Changes to an antibody Fv against 7,8-dihydroneopterin aldolase

The target was 7,8-dihydroneopterin aldolase from a Verrucomicrobiota bacterium: MDKITIKDLELDAYIGVTAAERSRPQKVLLTLILERDLGEAGRTDTESATTPYDEVVQAVHDVVAERPRKLIEAMALEIAREILYRRMAVAVTVEVKKFSIPKTKYVSVELHRSL

The starting Fv, with VH and VL each numbered sequentially: VH: EVQLVESGPSLVKPSQTLSLTCSVTGDSIRRGRWNWIRKFPGNKLEFMGYISYKGSTYYKPSLKSRISITRDTSKNQYFLQLNSVTAEDTATYYCARLLLDPVYDTYTMDYWGQGTSVTVSS VL: DIQMTQTTSSLSASLGDGITISCRASQDIGGFLNWYQQKPDGTVKLLIYYASTLQSGVPSRFSGSGSGTDYSLTISNLEQEDIATYFCQQGLVEDDTFGGGTKLEIK

The two are predicted to dock like this:
Amino acid sequence: MDKITIKDLELDAYIGVTAAERSRPQKVLLTLILERDLGEAGRTDTESATTPYDEVVQAVHDVVAERPRKLIEAMALEIAREILYRRMAVAVTVEVKKFSIPKTKYVSVELHRSL
Amino acid sequence: EVQLVESGPSLVKPSQTLSLTCSVTGDSIRRGRWNWIRKFPGNKLEFMGYISYKGSTYYKPSLKSRISITRDTSKNQYFLQLNSVTAEDTATYYCARLLLDPVYDTYTMDYWGQGTSVTVSS
Amino acid sequence: DIQMTQTTSSLSASLGDGITISCRASQDIGGFLNWYQQKPDGTVKLLIYYASTLQSGVPSRFSGSGSGTDYSLTISNLEQEDIATYFCQQGLVEDDTFGGGTKLEIK
């Protein structure tokens, strides 16, 4: 399946198990891999035959900003469901990186969902 | 408890603009998604579009050239405008909240208005 | 686009009976199927979501089942208040397509 990658999209999120952690914004990095047929867009050079990348970024921003969350798993799952619901892909992989765990470069969750 | 109430004219002339208001109590329209749905004579329901967090909109493609959904967050109201109406736009119009259920990851319309009947006729 | 079909447009039943209303999707919708009740006065409420999960406040005589493309709403021990039109709706993707409705009458 052909793929579109949006790598390391930087967002501020209210995320963490404790209420104190959730009360302040934290940087997260999101990587999205959208699966869809890109053949028509490649053959026709037509914007309507592909996924508008700015719409994907806006949809993700809206999901992340709507509420605080405890788990990056929940954030990743809701992002995946939004992308599929809006018909932006037939399958999506979402990775969320969080930088709050001592002695690590990051902790991340990656999940895959399809129609 | 969330309540939605539709208001607007019951009769609109062809080629004019249909304008409806949904007044919401018990929840803030600054959160979630807020739909317009219509029911045609003969019981066919049609999703028309929604307005979401920060005012982003989605419109059913067949209506996109004629529809506008806007909001006034200070009044907790959102609005439908449907341009260039014809008799085929005669329907009962509903507003409804669209909710993502986090347990099952499904979108539902869990609260609906009572509906307002609109006839498009000369 | 996903088409939702309710082949039975009207049903008649007696108080105390059980009935089943069918809904078919044009493609596999993975259980993302909701049921709504529209009363004669026009009010609409959610009954069942994700094929079989009862919405809070809905009587247990309502149940939903199905998977893939085929889904059912079952109402047991029919009561007068169950006179309504019942709609299925896919929640998998935008446009949230509805079935054509099944009107329940008590004879």

All structures and binding outcomes here were predicted by a model, so experiments might show something different.

1. The first design combined VH R33F/Y107W with VL V93D and was far inferior by the score to the starting baseline. Originally, VH Arg33 formed a salt bridge with target Glu82, VH Tyr107 hydrogen-bonded to that glutamate and lay against target Tyr85, and VL Val93 touched target Arg87 and Leu115. The variant could not be placed reliably. Removing both partners of Glu82 was a plausible cause, but no change was isolated.

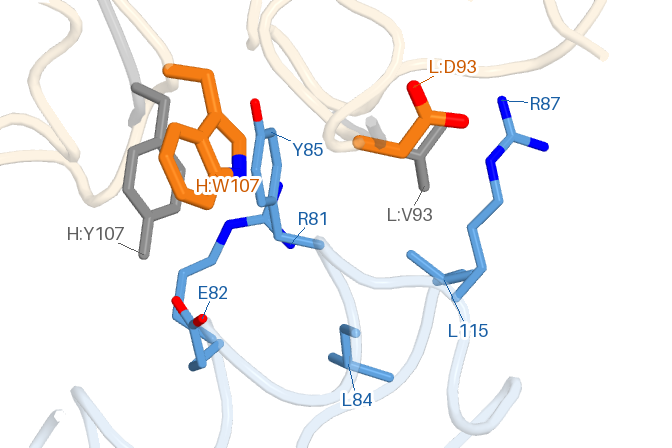
VL V93D and VH Y107W overlaid on the baseline pose near target Glu82, Tyr85 and Arg87, with old side chains gray, new ones orange and target residues blue. Only one of the repeated predictions is pictured each time, with dashes for its possible hydrogen bonds; a bond that most other predictions lack is treated as absent in the text.

2. VH D105E with VL G91A was superior by the score and became the baseline. Both positions kept their backbone hydrogen bonds to target Arg81. VH Glu105 traded packing against Arg81 for target Leu77 and added a salt bridge to target Arg113, while VL Asp1 lost its bridge to target Arg87. Glutamate's extra methylene probably supplied the reach, though the alanine may also have helped.

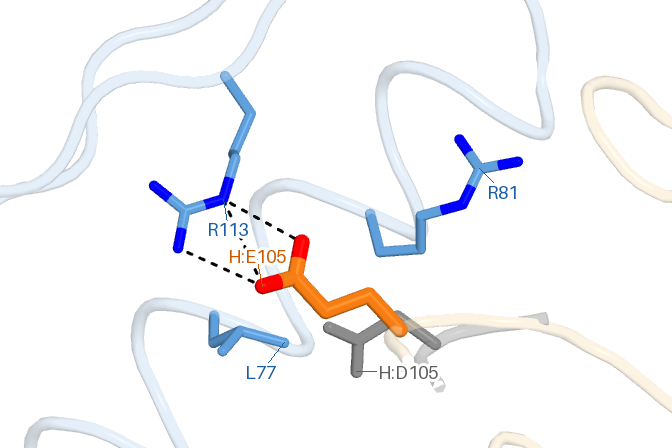
VH D105E with target Leu77, Arg81 and Arg113.

3. Pairing VH L98R with VL L92V gave a design far inferior by the score. VH Arg98 kept the leucine's contact with target Tyr85 and even added a hydrogen bond, but the shorter VL Val92 no longer reached target Leu115. VL Glu94 also lost its backbone bond to target Arg87, and VL Asp96 its packing against Tyr85. These losses, or the cost of burying a charge, may have outweighed the new bond.

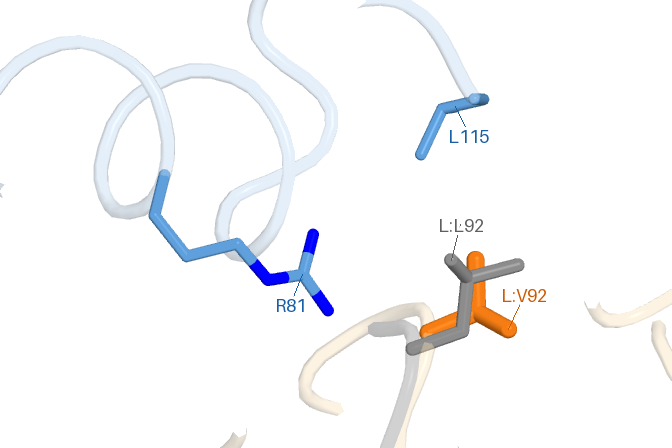
VL L92V beside target Arg81 and Leu115.

4. VH P102L, made alone, proved superior by the score and was carried forward. The proline had only grazed target Leu77 and Glu78. Leucine settled against Glu78, and nearby VH Leu100 gained contact with target Arg81. A longer nonpolar side chain, perhaps helped by a freer backbone, seemed to fit CDR-H3 more closely to this helix.

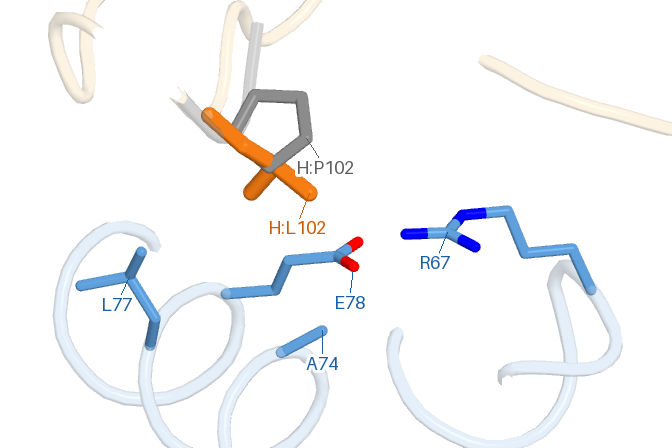
VH P102L with target Ala74, Leu77 and Glu78.

5. With VH R33D and VL L92M, the design was far inferior to the baseline by the score. No dependable pose emerged. Aspartate put a negative charge where VH Arg33 had paired with target Glu82, so repulsion was a reasonable suspect. The effect of replacing VL Leu92, which had contacted target Arg81 and Leu115, could not be separated out.

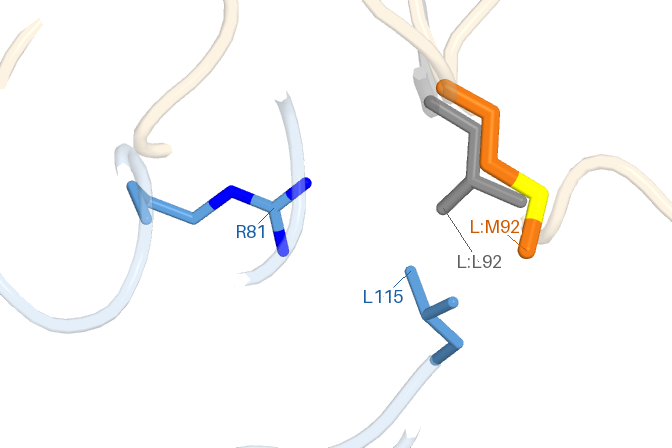
VL L92M overlaid on the baseline pose beside target Arg81 and Leu115.

6. VH Y50I/Y107F plus VL E94P came out inferior by the score. VH Phe107 still lay against target Arg81 and Tyr85 but lacked the hydroxyl for bonding to target Glu82. VL Pro94, which has no backbone NH, lost the main-chain bond with Tyr85 and the contacts with target Arg86 and Arg87, and VL Leu92 lost its bond to Arg81. New contacts, including VH Ile50 against Tyr85 and salt bridges elsewhere, evidently did not compensate.

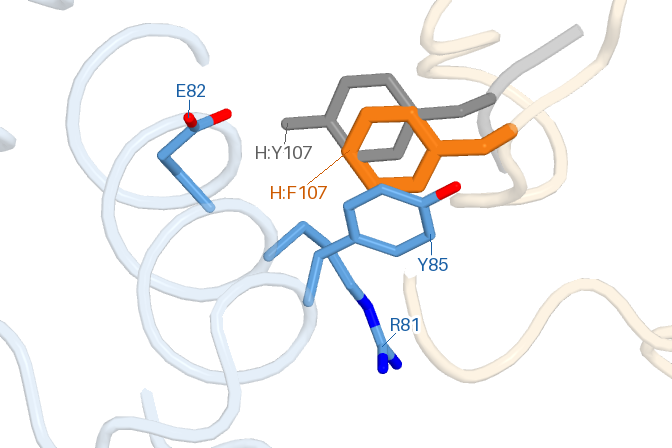
VH Y107F with target Arg81, Glu82 and Tyr85.

7. By the score, VH Y107V alone was inferior to the baseline. Valine still touched target Tyr85 but gave up the packing against target Arg81 and the hydrogen bond to target Glu82, and VH Leu98 slipped off Tyr85. This single change suggested that the position benefited from tyrosine's long ring and polar tip.

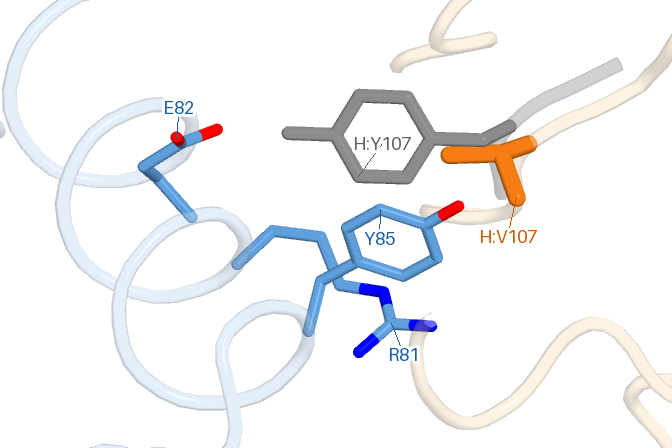
VH Y107V with target Arg81, Glu82 and Tyr85.

8. VL E94D left the score about level and was not kept. Aspartate preserved the main-chain bond and packing with target Tyr85, lost contact with target Arg86, and met target Arg87 through a salt bridge instead of a backbone bond. VH Arg33 and VH Tyr50 gained polar contacts, while VH Leu98 and VL Asp96 let go of Tyr85. Gains and losses apparently cancelled.

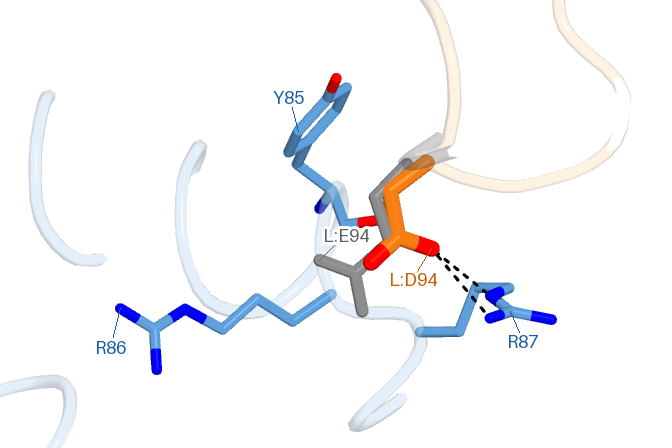
VL E94D with target Tyr85, Arg86 and Arg87.

9. VH Y53Q and VL D95N together were comparable by the score, so the baseline stood. VH Gln53 stayed against target Glu66 and bonded to the backbone of target Asp62, whereas tyrosine had engaged target Ala65. VL residue 95 only brushed target Arg87 either way. Neither the ring nor the charge appeared essential.

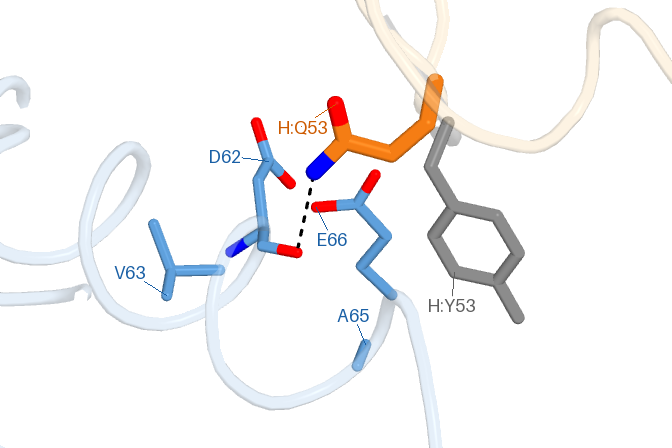
VH Y53Q with target Asp62, Ala65 and Glu66.

10. VH G32N made little difference to the score and was dropped. The hydrogen bond to target Glu66 survived, as expected for one made by the binder's backbone. VH Tyr53 shifted its packing from target Ala65 to Val63, and VH Ser56 lost a bond to target Asp62. The added side chain found no partner of its own.

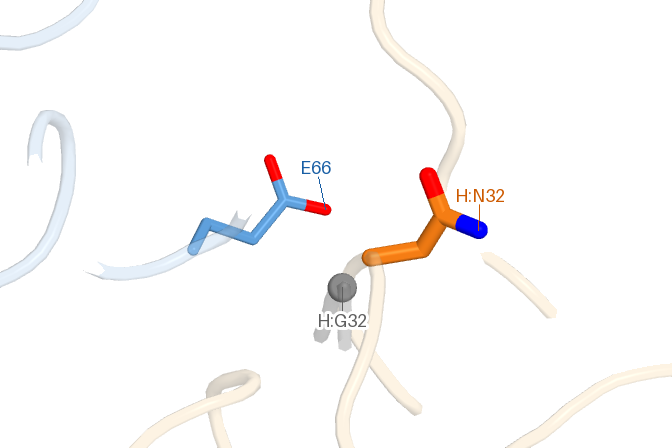
VH G32N beside target Glu66.

11. The design carrying VH R33K/S52T/Y107R was far inferior by the score. Its pose was too uncertain to read. VH Ser52 had held no steady contact, but the other changes again replaced both partners of target Glu82. Offering that glutamate positive charges was not enough in this combination, possibly because VH Arg107 would also have sat beside target Arg81.

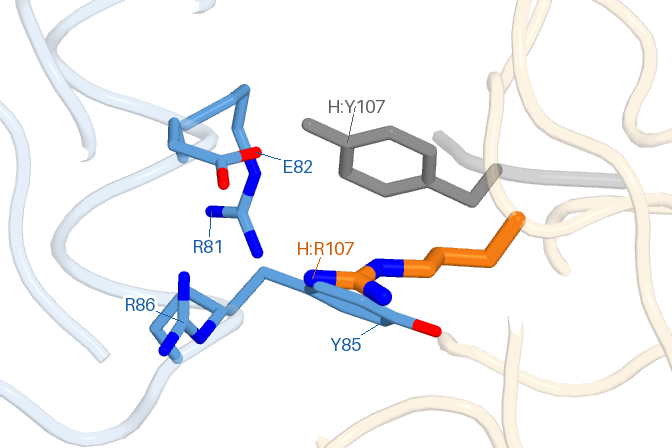
VH Y107R overlaid on the baseline pose near target Arg81, Glu82, Tyr85 and Arg86.

12. VH Y50F with VL D95P scored on a par with the baseline and was not adopted. Both positions were peripheral before and after, with VH residue 50 skimming target Arg86 and VL residue 95 skimming target Arg87. That probably explained the tolerance, although VH Leu98 did lose contact with target Tyr85.

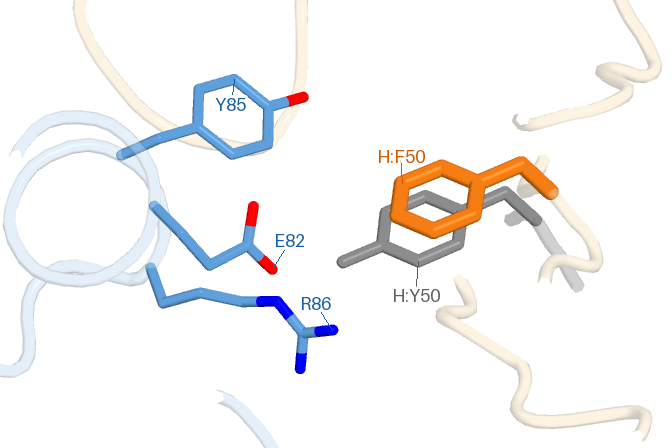
VH Y50F with target Glu82, Tyr85 and Arg86.

13. VH S52E/L98F/L102R was, by the score, far inferior. Without a trustworthy pose, contacts could not explain the result. The replaced leucines, VH Leu98 and VH Leu102, had rested against target Tyr85 and Glu78 respectively. A rigid ring or a charge might have disrupted that packing, and VH Glu52 might have been repelled by nearby target acids.

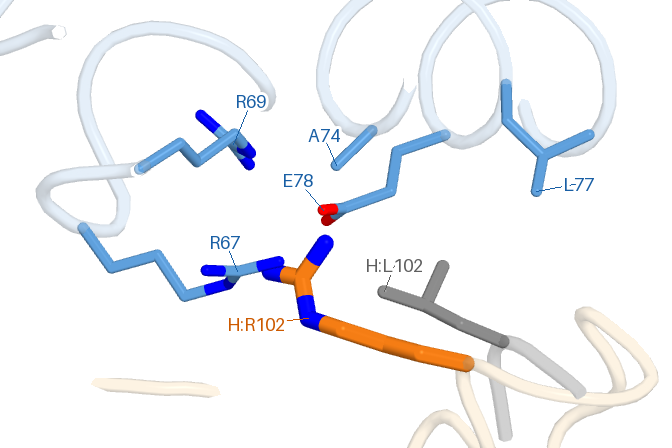
VH L102R overlaid on the baseline pose near target Ala74, Leu77 and Glu78.

14. VH Y53A/L100F was superior by the score and replaced the baseline. VH Ala53 kept contact with target Glu66 while giving up target Ala65, and VH Phe100 covered target Glu78 and Arg81 as leucine had. Around them, VH Leu102 moved from Glu78 to target Ala74 and VH Tyr107 added a bond to the backbone of target Glu82, though some other packing was lost. The larger ring may have reseated CDR-H3, but neither change was tested alone.

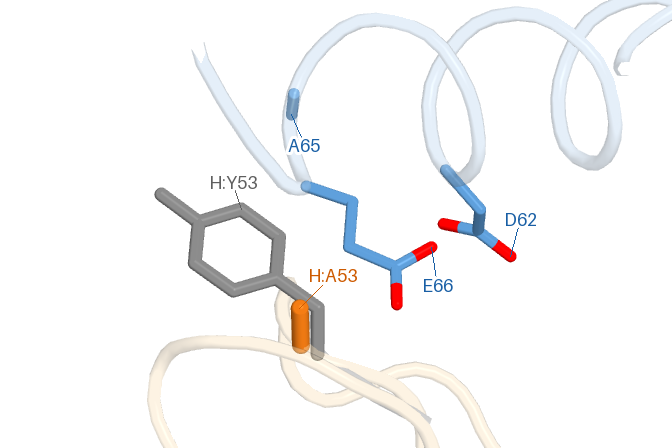
VH Y53A with target Asp62, Ala65 and Glu66.

15. Combining VH S52M/L98M with VL I29L produced a design superior by the score, and all three changes were kept. VH Met52 lay along target Asp62 and Glu66, where serine had hardly reached. VH Met98 restored packing against target Tyr85, as did VL Asp96. Flexible methionines plausibly filled gaps without adding charge. VL residue 29 made no steady target contact in either form, leaving its contribution unknown.

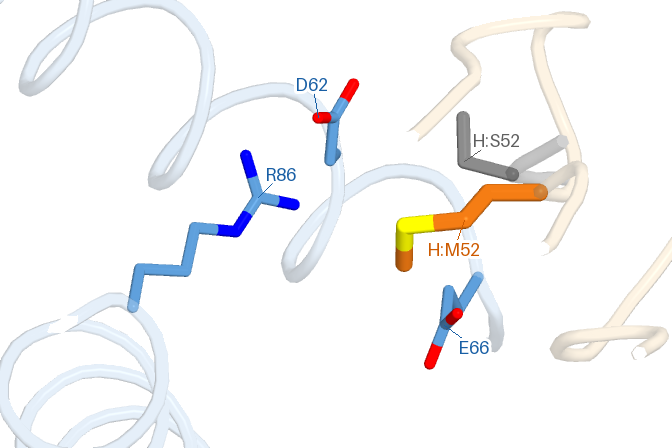
VH S52M with target Asp62, Glu66 and Arg86.

16. VH R33T/M52Y with VL A91K turned out far inferior by the score. No reliable complex was predicted. Threonine could not reproduce the salt bridge from VH Arg33 to target Glu82, though it removed a like charge near target Arg86. VL Lys91 would have brought positive charge close to target Arg81, and VH Tyr52 may have fitted less easily than methionine. Any of these could have contributed.

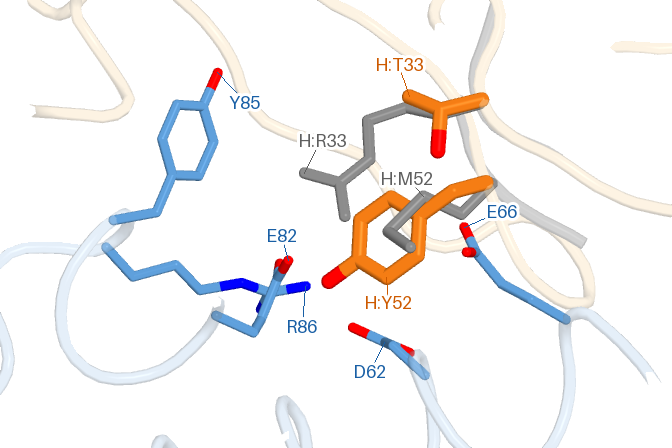
VH R33T/M52Y overlaid on the baseline pose near target Asp62, Glu66, Glu82 and Arg86.

17. VL F32Y/D96P was roughly equal by the score, leaving the baseline in place. Either ring at VL position 32 lay against target Arg81. VL Pro96 lost the aspartate's hydrogen bond and most of its contact with target Tyr85, and several polar contacts elsewhere disappeared, while VL Val93 gained target Leu115. The contacts did not clearly explain why this cost so little.

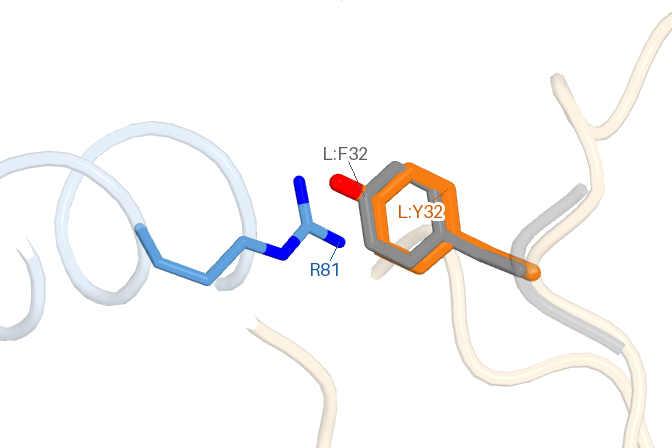
VL F32Y beside target Arg81.

Design 15 was the best overall, far superior to the start by the score and with a confidently predicted interface. It carried VH S52M/Y53A/L98M/L100F/P102L/D105E and VL I29L/G91A.

Its sequence: VH: EVQLVESGPSLVKPSQTLSLTCSVTGDSIRRGRWNWIRKFPGNKLEFMGYIMAKGSTYYKPSLKSRISITRDTSKNQYFLQLNSVTAEDTATYYCARMLFDLVYETYTMDYWGQGTSVTVSS VL: DIQMTQTTSSLSASLGDGITISCRASQDLGGFLNWYQQKPDGTVKLLIYYASTLQSGVPSRFSGSGSGTDYSLTISNLEQEDIATYFCQQALVEDDTFGGGTKLEIK

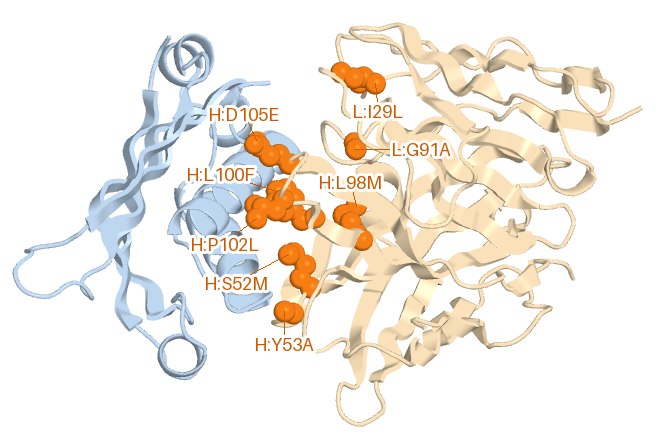
The whole final complex, with the target pale blue, the binder pale orange and side chains that differ from the start as orange spheres.

The predictions favored a binder centered on target Arg81, Glu82 and Tyr85. Glu82 was best served by arginine at VH 33 and tyrosine at VH 107, whose ring also contacted the other two. Backbone hydrogen bonds from VH 105, VL 91 and VL 92 held Arg81, with an aromatic ring at VL 32 alongside, while either acidic residue at VL 94 preserved the main-chain bond to Tyr85.

Around that core, the predictions favored nonpolar packing from leucine at VH 102, phenylalanine at VH 100 and methionines at VH 52 and 98, plus a glutamate at VH 105 long enough to reach target Arg113. Of these, only the leucine's benefit was isolated. VH 32, VH 53 and VL 95 tolerated the replacements tried.

The main things to avoid were replacing VH Tyr107 or VH Arg33. Every design lacking that arginine was far inferior, although each carried other changes too. Also suspect, again only from combined changes, were proline at VL 94, replacement of VL Leu92, and new positive charges at VH 98, VH 102 or VL 91, facing a target surface already rich in arginine.